The starting design is a 126-residue nanobody that sits against a largely helical face of its target, a PqqD family protein from Lysobacter.

Target sequence: MNADDSVRKADGVRWRPVPQAECLMVFSPHSGRIHWLALDTWLLFELCDGRNVDAVARGYAELAGDKLGGGDARARAERGLASLLGSRLIEAAPA

Starting design: QVQLQESGGGLVQAGGSLTLSCAVSGLTSRIGTMGWFRQAPGKEREFVAAIIWPVGLTYYTDSVKGRFTISRDNAKNTVFLQMNSLKPEDTAVYYCAAARRVIKGSELKESEVDYWGQGTQVTVSS

The two are predicted to dock like this:
């Protein structure tokens, strides 16, 4: 996954907030599973709207800072995007 | 610069309702958290409600739970505070507040606020 790749929610994936659990419930036809996204990963998922990976990482860093987790916010964003891609909840395309 | 403009304040009878609005303009970066504070005469400004802007999660101070509802309109960059079952002790100047960061947890602290509105008076008569 390169910084210039575009990322978006995967085709056919549907989602519903569950406010009492502070999670997003995501239905994926690709995995055949229900996925539960905590706030940190939910923010990344929201940002995947066709913008590139670098823009997602910058947006996440601006929103999250060090208050949502320890360590480098950009590194967390890149790991979270890799997780979302591995779970088939988002799609990546070359620029 | 980000600017916050409140509206909807006024005089209302106890048991009544008001809706406050806060329009956000001049965005140069994303807003992570929006909220409302209030300041009654002779008291410190206190947290009322917050919404995590990108995802819509909401938080309330205990004294307003079940009576007040914070909501957003993403298309218009506007946050609302619906206030029902108003009591004389709700009388205060209400301030719209914005933080660039997502503030996880129950209460938005004043030190975390990046932008303030000018305030709108709410007066609840008995």
């Amino acid at each position: 996954m390169n910084a210039d790749d575009s990322v978006r929610k995967a085709d056919g994936v549907r989602w519903r907030p569950v406010p009492q659990a502070e999670c997003l419930m995501v239905f994926s036809p690709h995995s055949g599973r229900i996925h539960w996204l905590a706030l940190d990963t939910w923010l990344l998922f929201e940002l995947c709207d066709g913008r590139n990976v670098d823009a997602v990482a910058r947006g996440y860093a601006e929103l999250a800072g060090d208050k949502l987790g320890g360590g480098d916010a950009r590194a967390r964003a890149e790991r979270g995007l890799a997780s979302l891609l591995g779970s088939r909840l988002i799609e990546a395309a070359p620029a | 610069q980000v600017q916050l403009q409140e509206s909807g304040g006024g005089l209302v009878q106890a048991g009544g309702s008001l809706t406050l609005s806060c329009a956000v303009s001049g965005l140069t970066s994303r807003i992570g958290t929006m909220g409302w504070f209030r300041q009654a005469p002779g008291k410190e400004r206190e947290f009322v409600a917050a919404i995590i802007w990108p995802v819509g999660l909401t938080y309330y101070t205990d004294s307003v739970k079940g009576r007040f509802t914070i909501s957003r309109d993403n298309a218009k960059n506007t946050v609302f505070l619906q206030m029902n079952s108003l009591k004389p002790e709700d009388t205060a100047v209400y301030y719209c507040a914005a933080a660039r960061r997502v503030i996880k947890g129950s209460e938005l602290k004043e030190s975390e606020v990046d932008y303030w509105g000018q305030g709108t008076q709410v007066t609840v008569s008995s």

Residues are numbered sequentially along each chain, not by an antibody scheme. In the binder's CDR2, Pro54, Val55 and Leu57 cover a mostly hydrophobic patch that includes target Pro19, Trp42, Leu43 and Leu63, while binder Tyr59 hydrogen-bonds to target Glu22. In CDR3, Val102 rests on target Leu43 and Leu63, with binder Arg101 and Lys104 reaching the adjoining loop. Arg30 of CDR1 also meets target Leu63.

All structures and outcomes here are computed from models of the interface, not measured. Each step substitutes binder residues in the best design so far.

What does Pro54Ile/Lys104Glu/Lys109Pro do, given that Pro54 lies against target Leu43 and Leu63, Lys104 touches target Leu68, and Lys109 has no steady contact?

Prediction: Binding is about the same, and the starting design is kept. Ile54 moves onto target Glu46 and Leu47, Glu104 meets target Leu39, and Pro109 stays off the interface. Binder Arg101 now touches the similarly charged target Lys67. Gains and losses may cancel.

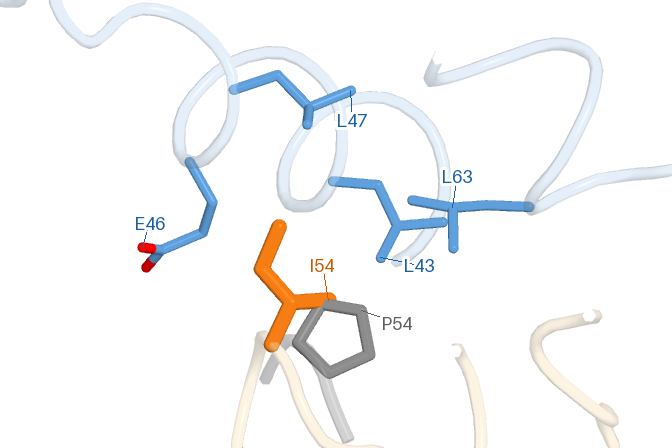
Pro54Ile, with the old side chain gray, the new one orange, and target Leu43, Glu46, Leu47 and Leu63 blue. Only one of the repeated predictions is pictured each time, with dashes for its possible hydrogen bonds; the description keeps to bonds found in a majority of the models.

Binder Arg101 hydrogen-bonds to the backbone of target Glu62 and touches Gly65, while binder Lys104 meets target Leu68 and binder Ser106 has no regular partner. How does Arg101Lys/Lys104Phe/Ser106Gly fare?

Prediction: It comes out behind. Phe104 spreads over target Leu39, Asp40 and Leu68, but Lys101 loses the hydrogen bond and only grazes the surface. That loss could be responsible, as could a loop loosened by glycine.

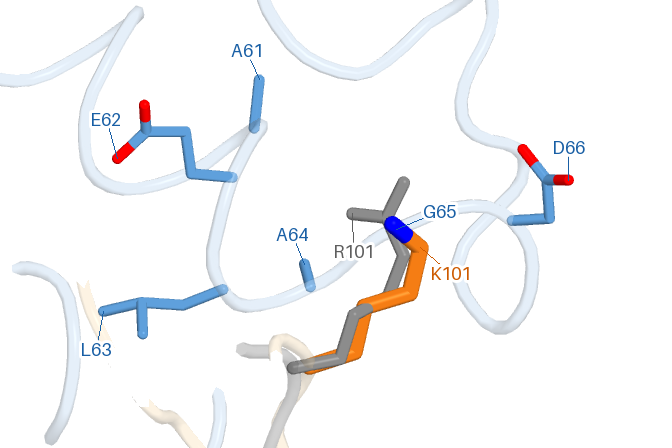
Arg101Lys beside the target stretch from Ala61 to Asp66.

Binder Trp53 makes no consistent contact with the target. What happens with Trp53Arg?

Prediction: Binding is essentially unchanged, and the substitution is not carried forward. Arg53 finds no steady partner either, which probably explains why such different chemistry matters so little.

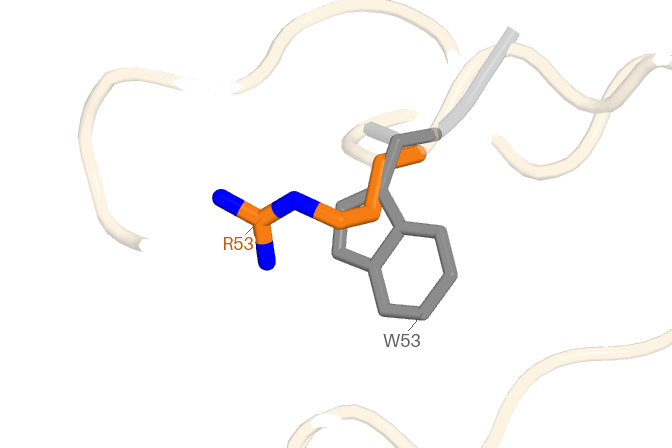
Trp53Arg, with no target residue close enough to be drawn.

Binder Leu57 nestles against target Pro19, Glu22 and Trp42. What is the effect of Leu57Ile?

Prediction: The variant is expected to bind more weakly. Ile57 keeps target Glu22 and Trp42 but loses Pro19. Isoleucine branches nearer the backbone than leucine, so it may put too little bulk at the far end of this patch.

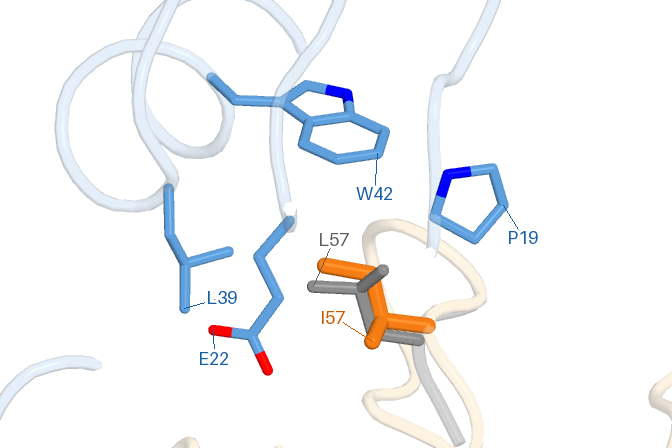
Leu57Ile among target Pro19, Glu22, Leu39 and Trp42.

What about Ile103Glu, at a CDR3 residue with no lasting target contact?

Prediction: This step falls far behind, and the binder can no longer be placed reliably on the target. Direct contacts do not explain it. Ile103 may help shape CDR3 in a way that a charged side chain cannot.

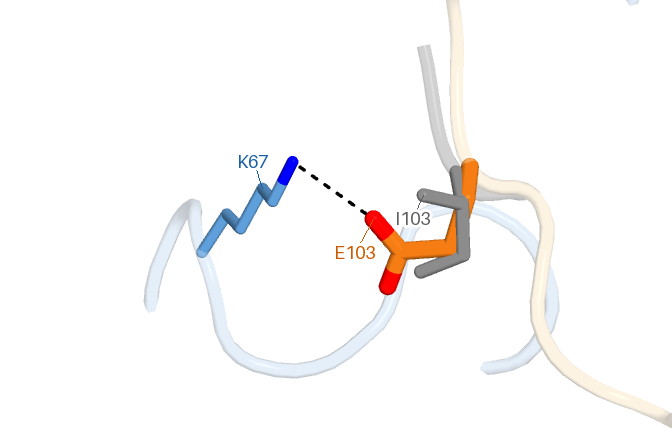
Ile103Glu near target Lys67.

How does Leu57Val compare, replacing the leucine that touches target Pro19, Glu22 and Trp42?

Prediction: It is predicted to impair binding. Val57 retains target Glu22 and Trp42 but seems too short to reach Pro19. Elsewhere, binder Ile52 gains contact with target Leu39, while binder Pro54 parts from target Leu63.

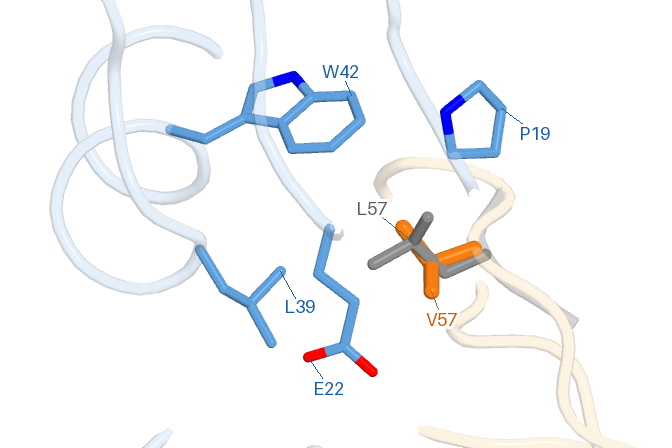
Leu57Val with target Pro19, Glu22, Leu39 and Trp42.

What does Leu57Met do at the same patch of target Pro19, Glu22 and Trp42?

Prediction: Modelled binding is weaker. Met57 touches target Glu22, Leu39 and Trp42, and binder Ile52 also picks up Leu39. However, the Pro19 contact disappears, as does the hydrogen bond from binder Tyr59 to target Glu22. A longer, flexible chain apparently cannot stand in for leucine's forked tip.

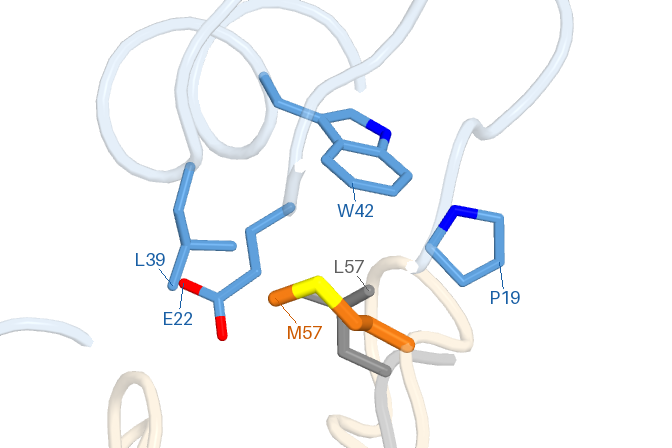
Leu57Met alongside target Pro19, Glu22, Leu39 and Trp42.

Binder Val102 sits on target Leu43 and Leu63, and its backbone hydrogen-bonds to that of Leu63. What follows from Val102Leu?

Prediction: The design comes out far behind, with no dependable bound arrangement from which to read contacts. Valine branches at its beta carbon, next to the backbone, and leucine one carbon farther out. That shape may suit this close approach of the two chains less well.

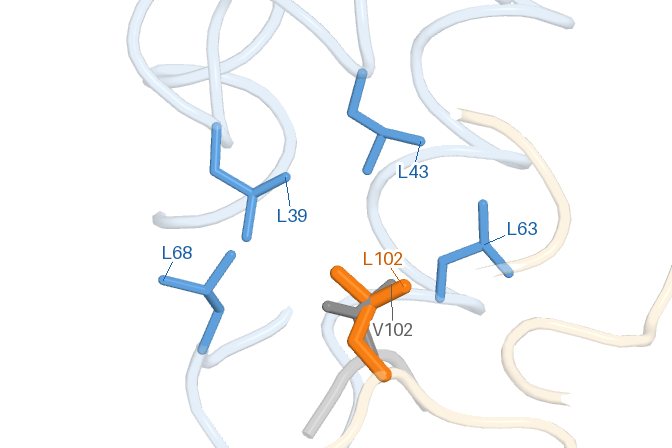
Val102Leu among target Leu39, Leu43, Leu63 and Leu68.

Binder Ile31 and Ile52 only brush target Leu63 and Leu39, respectively, and binder Lys104 lies against target Leu68. How does Ile31Leu/Ile52Leu/Lys104Arg fare?

Prediction: It is predicted to improve binding and becomes the best design so far. Leu52 settles onto target Leu39, and Arg104 forms a salt bridge with target Asp40, despite the positive charge of target Arg76 nearby. Leu31 remains marginal. Both the packing and the charge pair plausibly help, but this step cannot separate them.

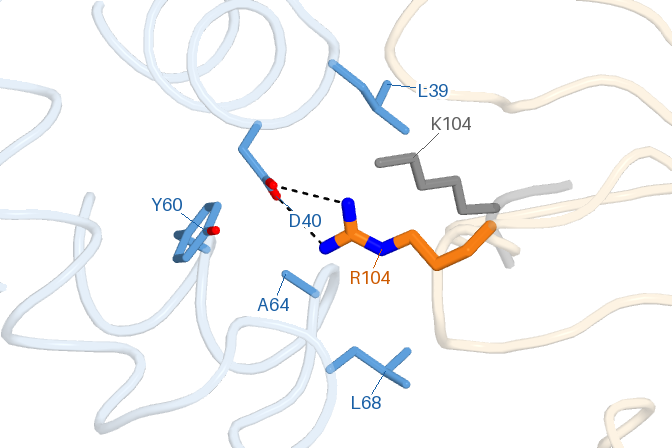
Lys104Arg with target Leu39, Asp40, Tyr60, Ala64 and Leu68.

Binder Leu57 touches the acidic target Glu22 as well as Pro19 and Trp42. What does Leu57Arg do?

Prediction: Binding is expected to be much weaker. Arg57 makes a salt bridge with Glu22 but gives up Pro19 and Trp42, and the binder shifts. Its Trp53 lands on target Leu43, Glu46 and Leu63, while its Leu52 and Val55 leave target Leu39 and its Pro54 leaves target Leu63. The charge pair seems a poor trade for the original hydrophobic fit.

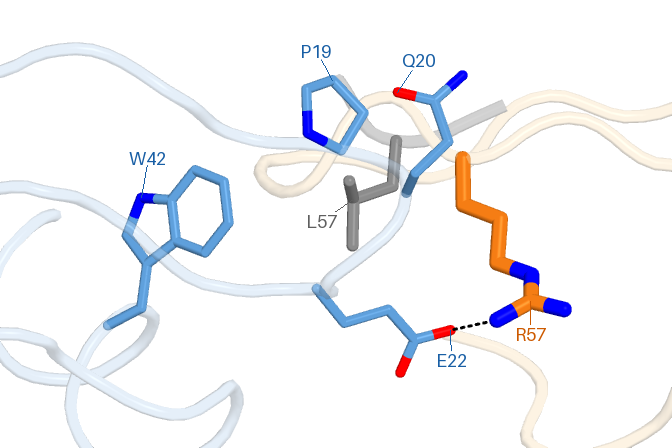
Leu57Arg beside target Pro19, Gln20, Glu22 and Trp42.

In the best design so far, Gly32 grazes target Leu63, Arg101 skims target Ala61 through Asp66, and Val102 holds target Leu43 and Leu63. What comes of Gly32Tyr/Arg101Val/Val102Ile?

Prediction: The combination lands far behind, and its position on the target is uncertain. Tyrosine might crowd the space beside CDR1, or valine might alter the course of CDR3, but no single substitution can be blamed.

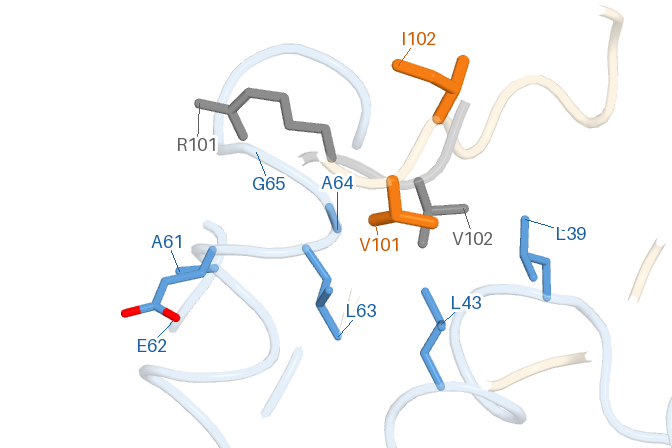
Arg101Val/Val102Ile laid onto the earlier design's pose, near target Leu39, Leu43 and Ala61 through Gly65.

What about Arg100Thr/Arg101Phe/Val102Leu, where both arginines lightly touch the target around Glu62 and Leu63, and the valine rests on target Leu43 and Leu63?

Prediction: This variant is computed to bind more weakly. Thr100 stays peripheral, and Phe101 lies on target Leu63 and Gly65. Leu102 keeps the backbone hydrogen bond and contacts target Leu39, Leu43 and Leu63. Leucine can therefore fit with these neighbours, and the contacts leave the setback unexplained.

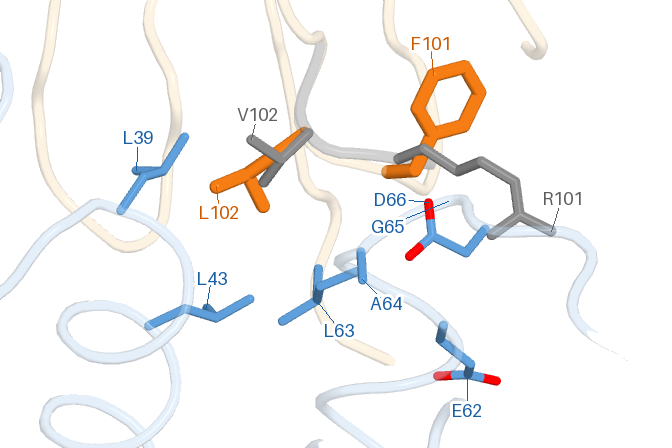
Arg101Phe/Val102Leu with target Leu39, Leu43 and Glu62 through Asp66.

How does Val102Ile fare alone, given that the valine touches target Leu43 and Leu63 and shares a backbone hydrogen bond with the latter?

Prediction: It comes out ahead and is carried forward. Ile102 preserves those interactions and extends to target Leu39, while binder Arg101 settles against target Leu63. Leucine also reached Leu39 in the previous step, so the advantage may lie in adding bulk while keeping valine's beta branch. The earlier loss with Gly32Tyr/Arg101Val/Val102Ile probably arose from the other substitutions or from the combination.

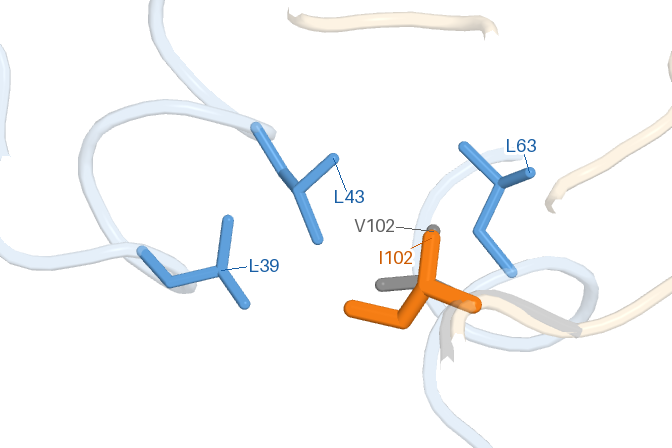
Val102Ile among target Leu39, Leu43 and Leu63.

Binder Pro54 and Ile102 share target Leu43 and Leu63, with Ile102 also on Leu39, and binder Arg104 pairs with target Asp40 and touches Leu68. What does Pro54Ile/Ile102Val/Arg104Phe do?

Prediction: It is predicted to impair binding severely. Ile54 touches target Glu46 and Leu63 but not Leu43, and Val102 falls short of target Leu39. Phe104 trades the salt bridge for contact with target Leu39, Ala64 and Leu68, and binder Arg101 loses target Gly65. Undoing the previous gain likely contributes, and the missing charge pair may add to the cost.

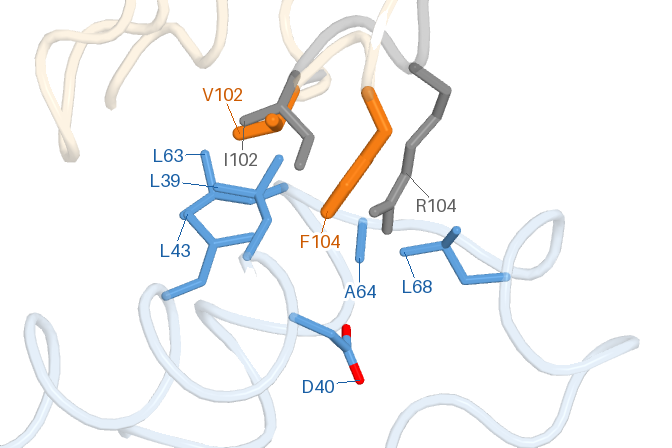
Ile102Val/Arg104Phe near target Leu39, Asp40, Leu43, Leu63 and Leu68.

Binder Arg100 brushes target Glu62 and Leu63, Arg101 rests on target Leu63 and Gly65, and Ile102 meets target Leu39, Leu43 and Leu63. How does Arg100Ile/Arg101Tyr/Ile102Phe compare?

Prediction: It trails by a wide margin, and no trustworthy model of the complex emerges. A phenyl ring may be too large for the space among the target leucines, although removing both arginines could also matter.

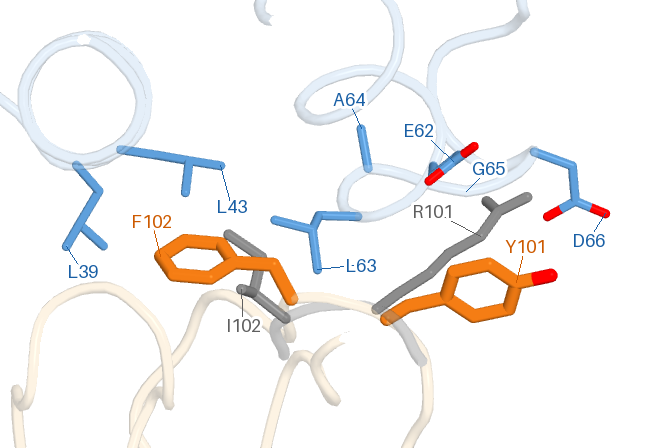
Arg101Tyr/Ile102Phe beside target Leu39, Leu43 and Glu62 through Asp66.

Binder Arg30 now forms a salt bridge with target Glu62 near target Arg51, Gly32 skims target Leu63, and Leu57 lies on target Pro19, Glu22 and Trp42. What happens with Arg30Leu/Gly32Leu/Leu57Phe?

Prediction: Much weaker binding is expected, and the binder finds no well-defined placement. Removal of the salt bridge, crowding at position 32 and a poorly fitting ring at position 57 are all possible causes.

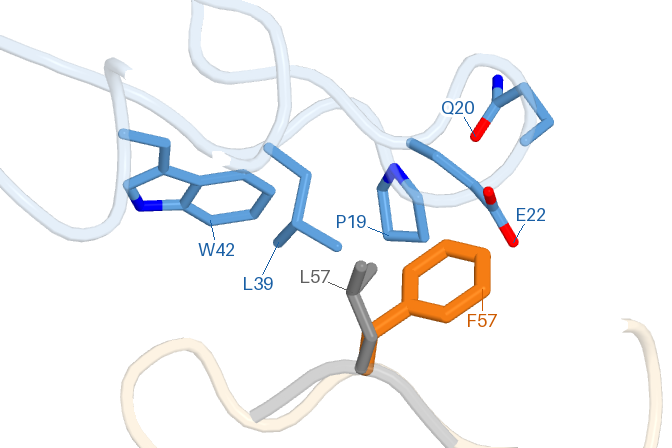
Leu57Phe laid onto the earlier design's pose, with target Pro19, Gln20, Glu22, Leu39 and Trp42.

What is the effect of Leu57Tyr alone, where the leucine meets target Pro19, Glu22 and Trp42?

Prediction: The design comes out far behind, with a bound position too uncertain to interpret. The rigid ring probably needs more room than the patch offers. With smaller, longer and charged replacements also behind, this site appears to select for leucine's particular shape.

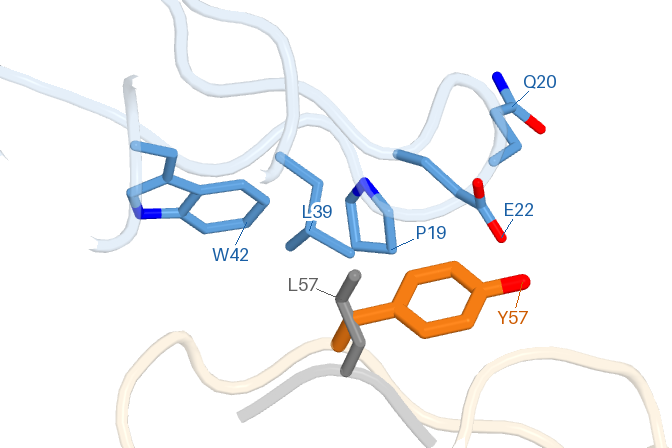
Leu57Tyr among target Pro19, Gln20, Glu22, Leu39 and Trp42.

Binder Pro54 lies against target Leu43 and Leu63. What does Pro54Leu do?

Prediction: The variant is predicted to bind more tightly and is kept. Leu54 leaves target Leu63 but holds Leu43 and reaches along the helix to Glu46 and Leu47. Covering more of that helix is a plausible reason. Isoleucine here lost Leu43 both times, though it was only tried alongside other substitutions.

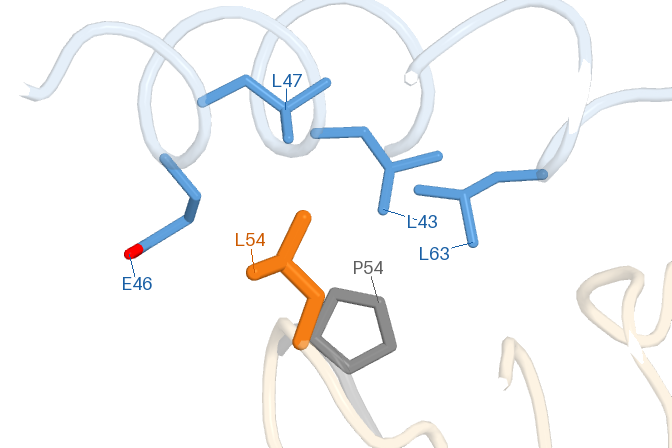
Pro54Leu with target Leu43, Glu46, Leu47 and Leu63.

The best design overall carries Ile31Leu/Ile52Leu/Pro54Leu/Val102Ile/Lys104Arg. It comes out far ahead of the starting design in the prediction, and its interface is modelled with confidence.

Final design: QVQLQESGGGLVQAGGSLTLSCAVSGLTSRLGTMGWFRQAPGKEREFVAAILWLVGLTYYTDSVKGRFTISRDNAKNTVFLQMNSLKPEDTAVYYCAAARRIIRGSELKESEVDYWGQGTQVTVSS

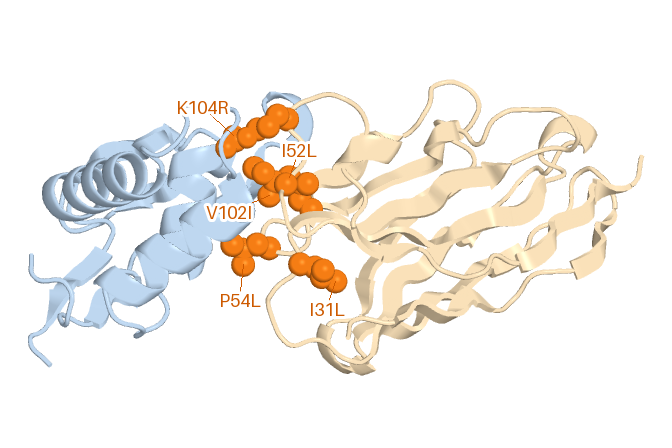
The whole final complex, with the target pale blue, the binder pale orange, and side chains that differ from the start as orange spheres.

Against this target, the predictions favor closely fitted aliphatic side chains from CDR2 and CDR3. At binder position 102 they prefer isoleucine, which meets target Leu39, Leu43 and Leu63 while keeping the backbone hydrogen bond to Leu63. They prefer leucine at position 54, along target Leu43, Glu46 and Leu47, and again at position 57, spanning target Pro19, Glu22 and Trp42. Binder Val55 also covers Trp42, though it was never varied.

Polar contacts border this core. Binder Tyr59, also never varied, hydrogen-bonds to target Glu22. Binder Arg104 paired with target Asp40 and binder Leu52 on target Leu39 are favored as part of a set that includes Leu31. Binder Arg101 lies along target Leu63 and Gly65, and every step replacing it comes out behind, always with other substitutions present.

The predictions argue against replacing binder Leu57, even with a close relative or for a salt bridge, and against leucine at 102 or glutamate at 103. Bulk at position 32 and phenylalanine at 102 or 104 also look unfavorable, though only combinations test them. Overall, they favor modest changes of shape that extend the hydrophobic contact while preserving the fit already there.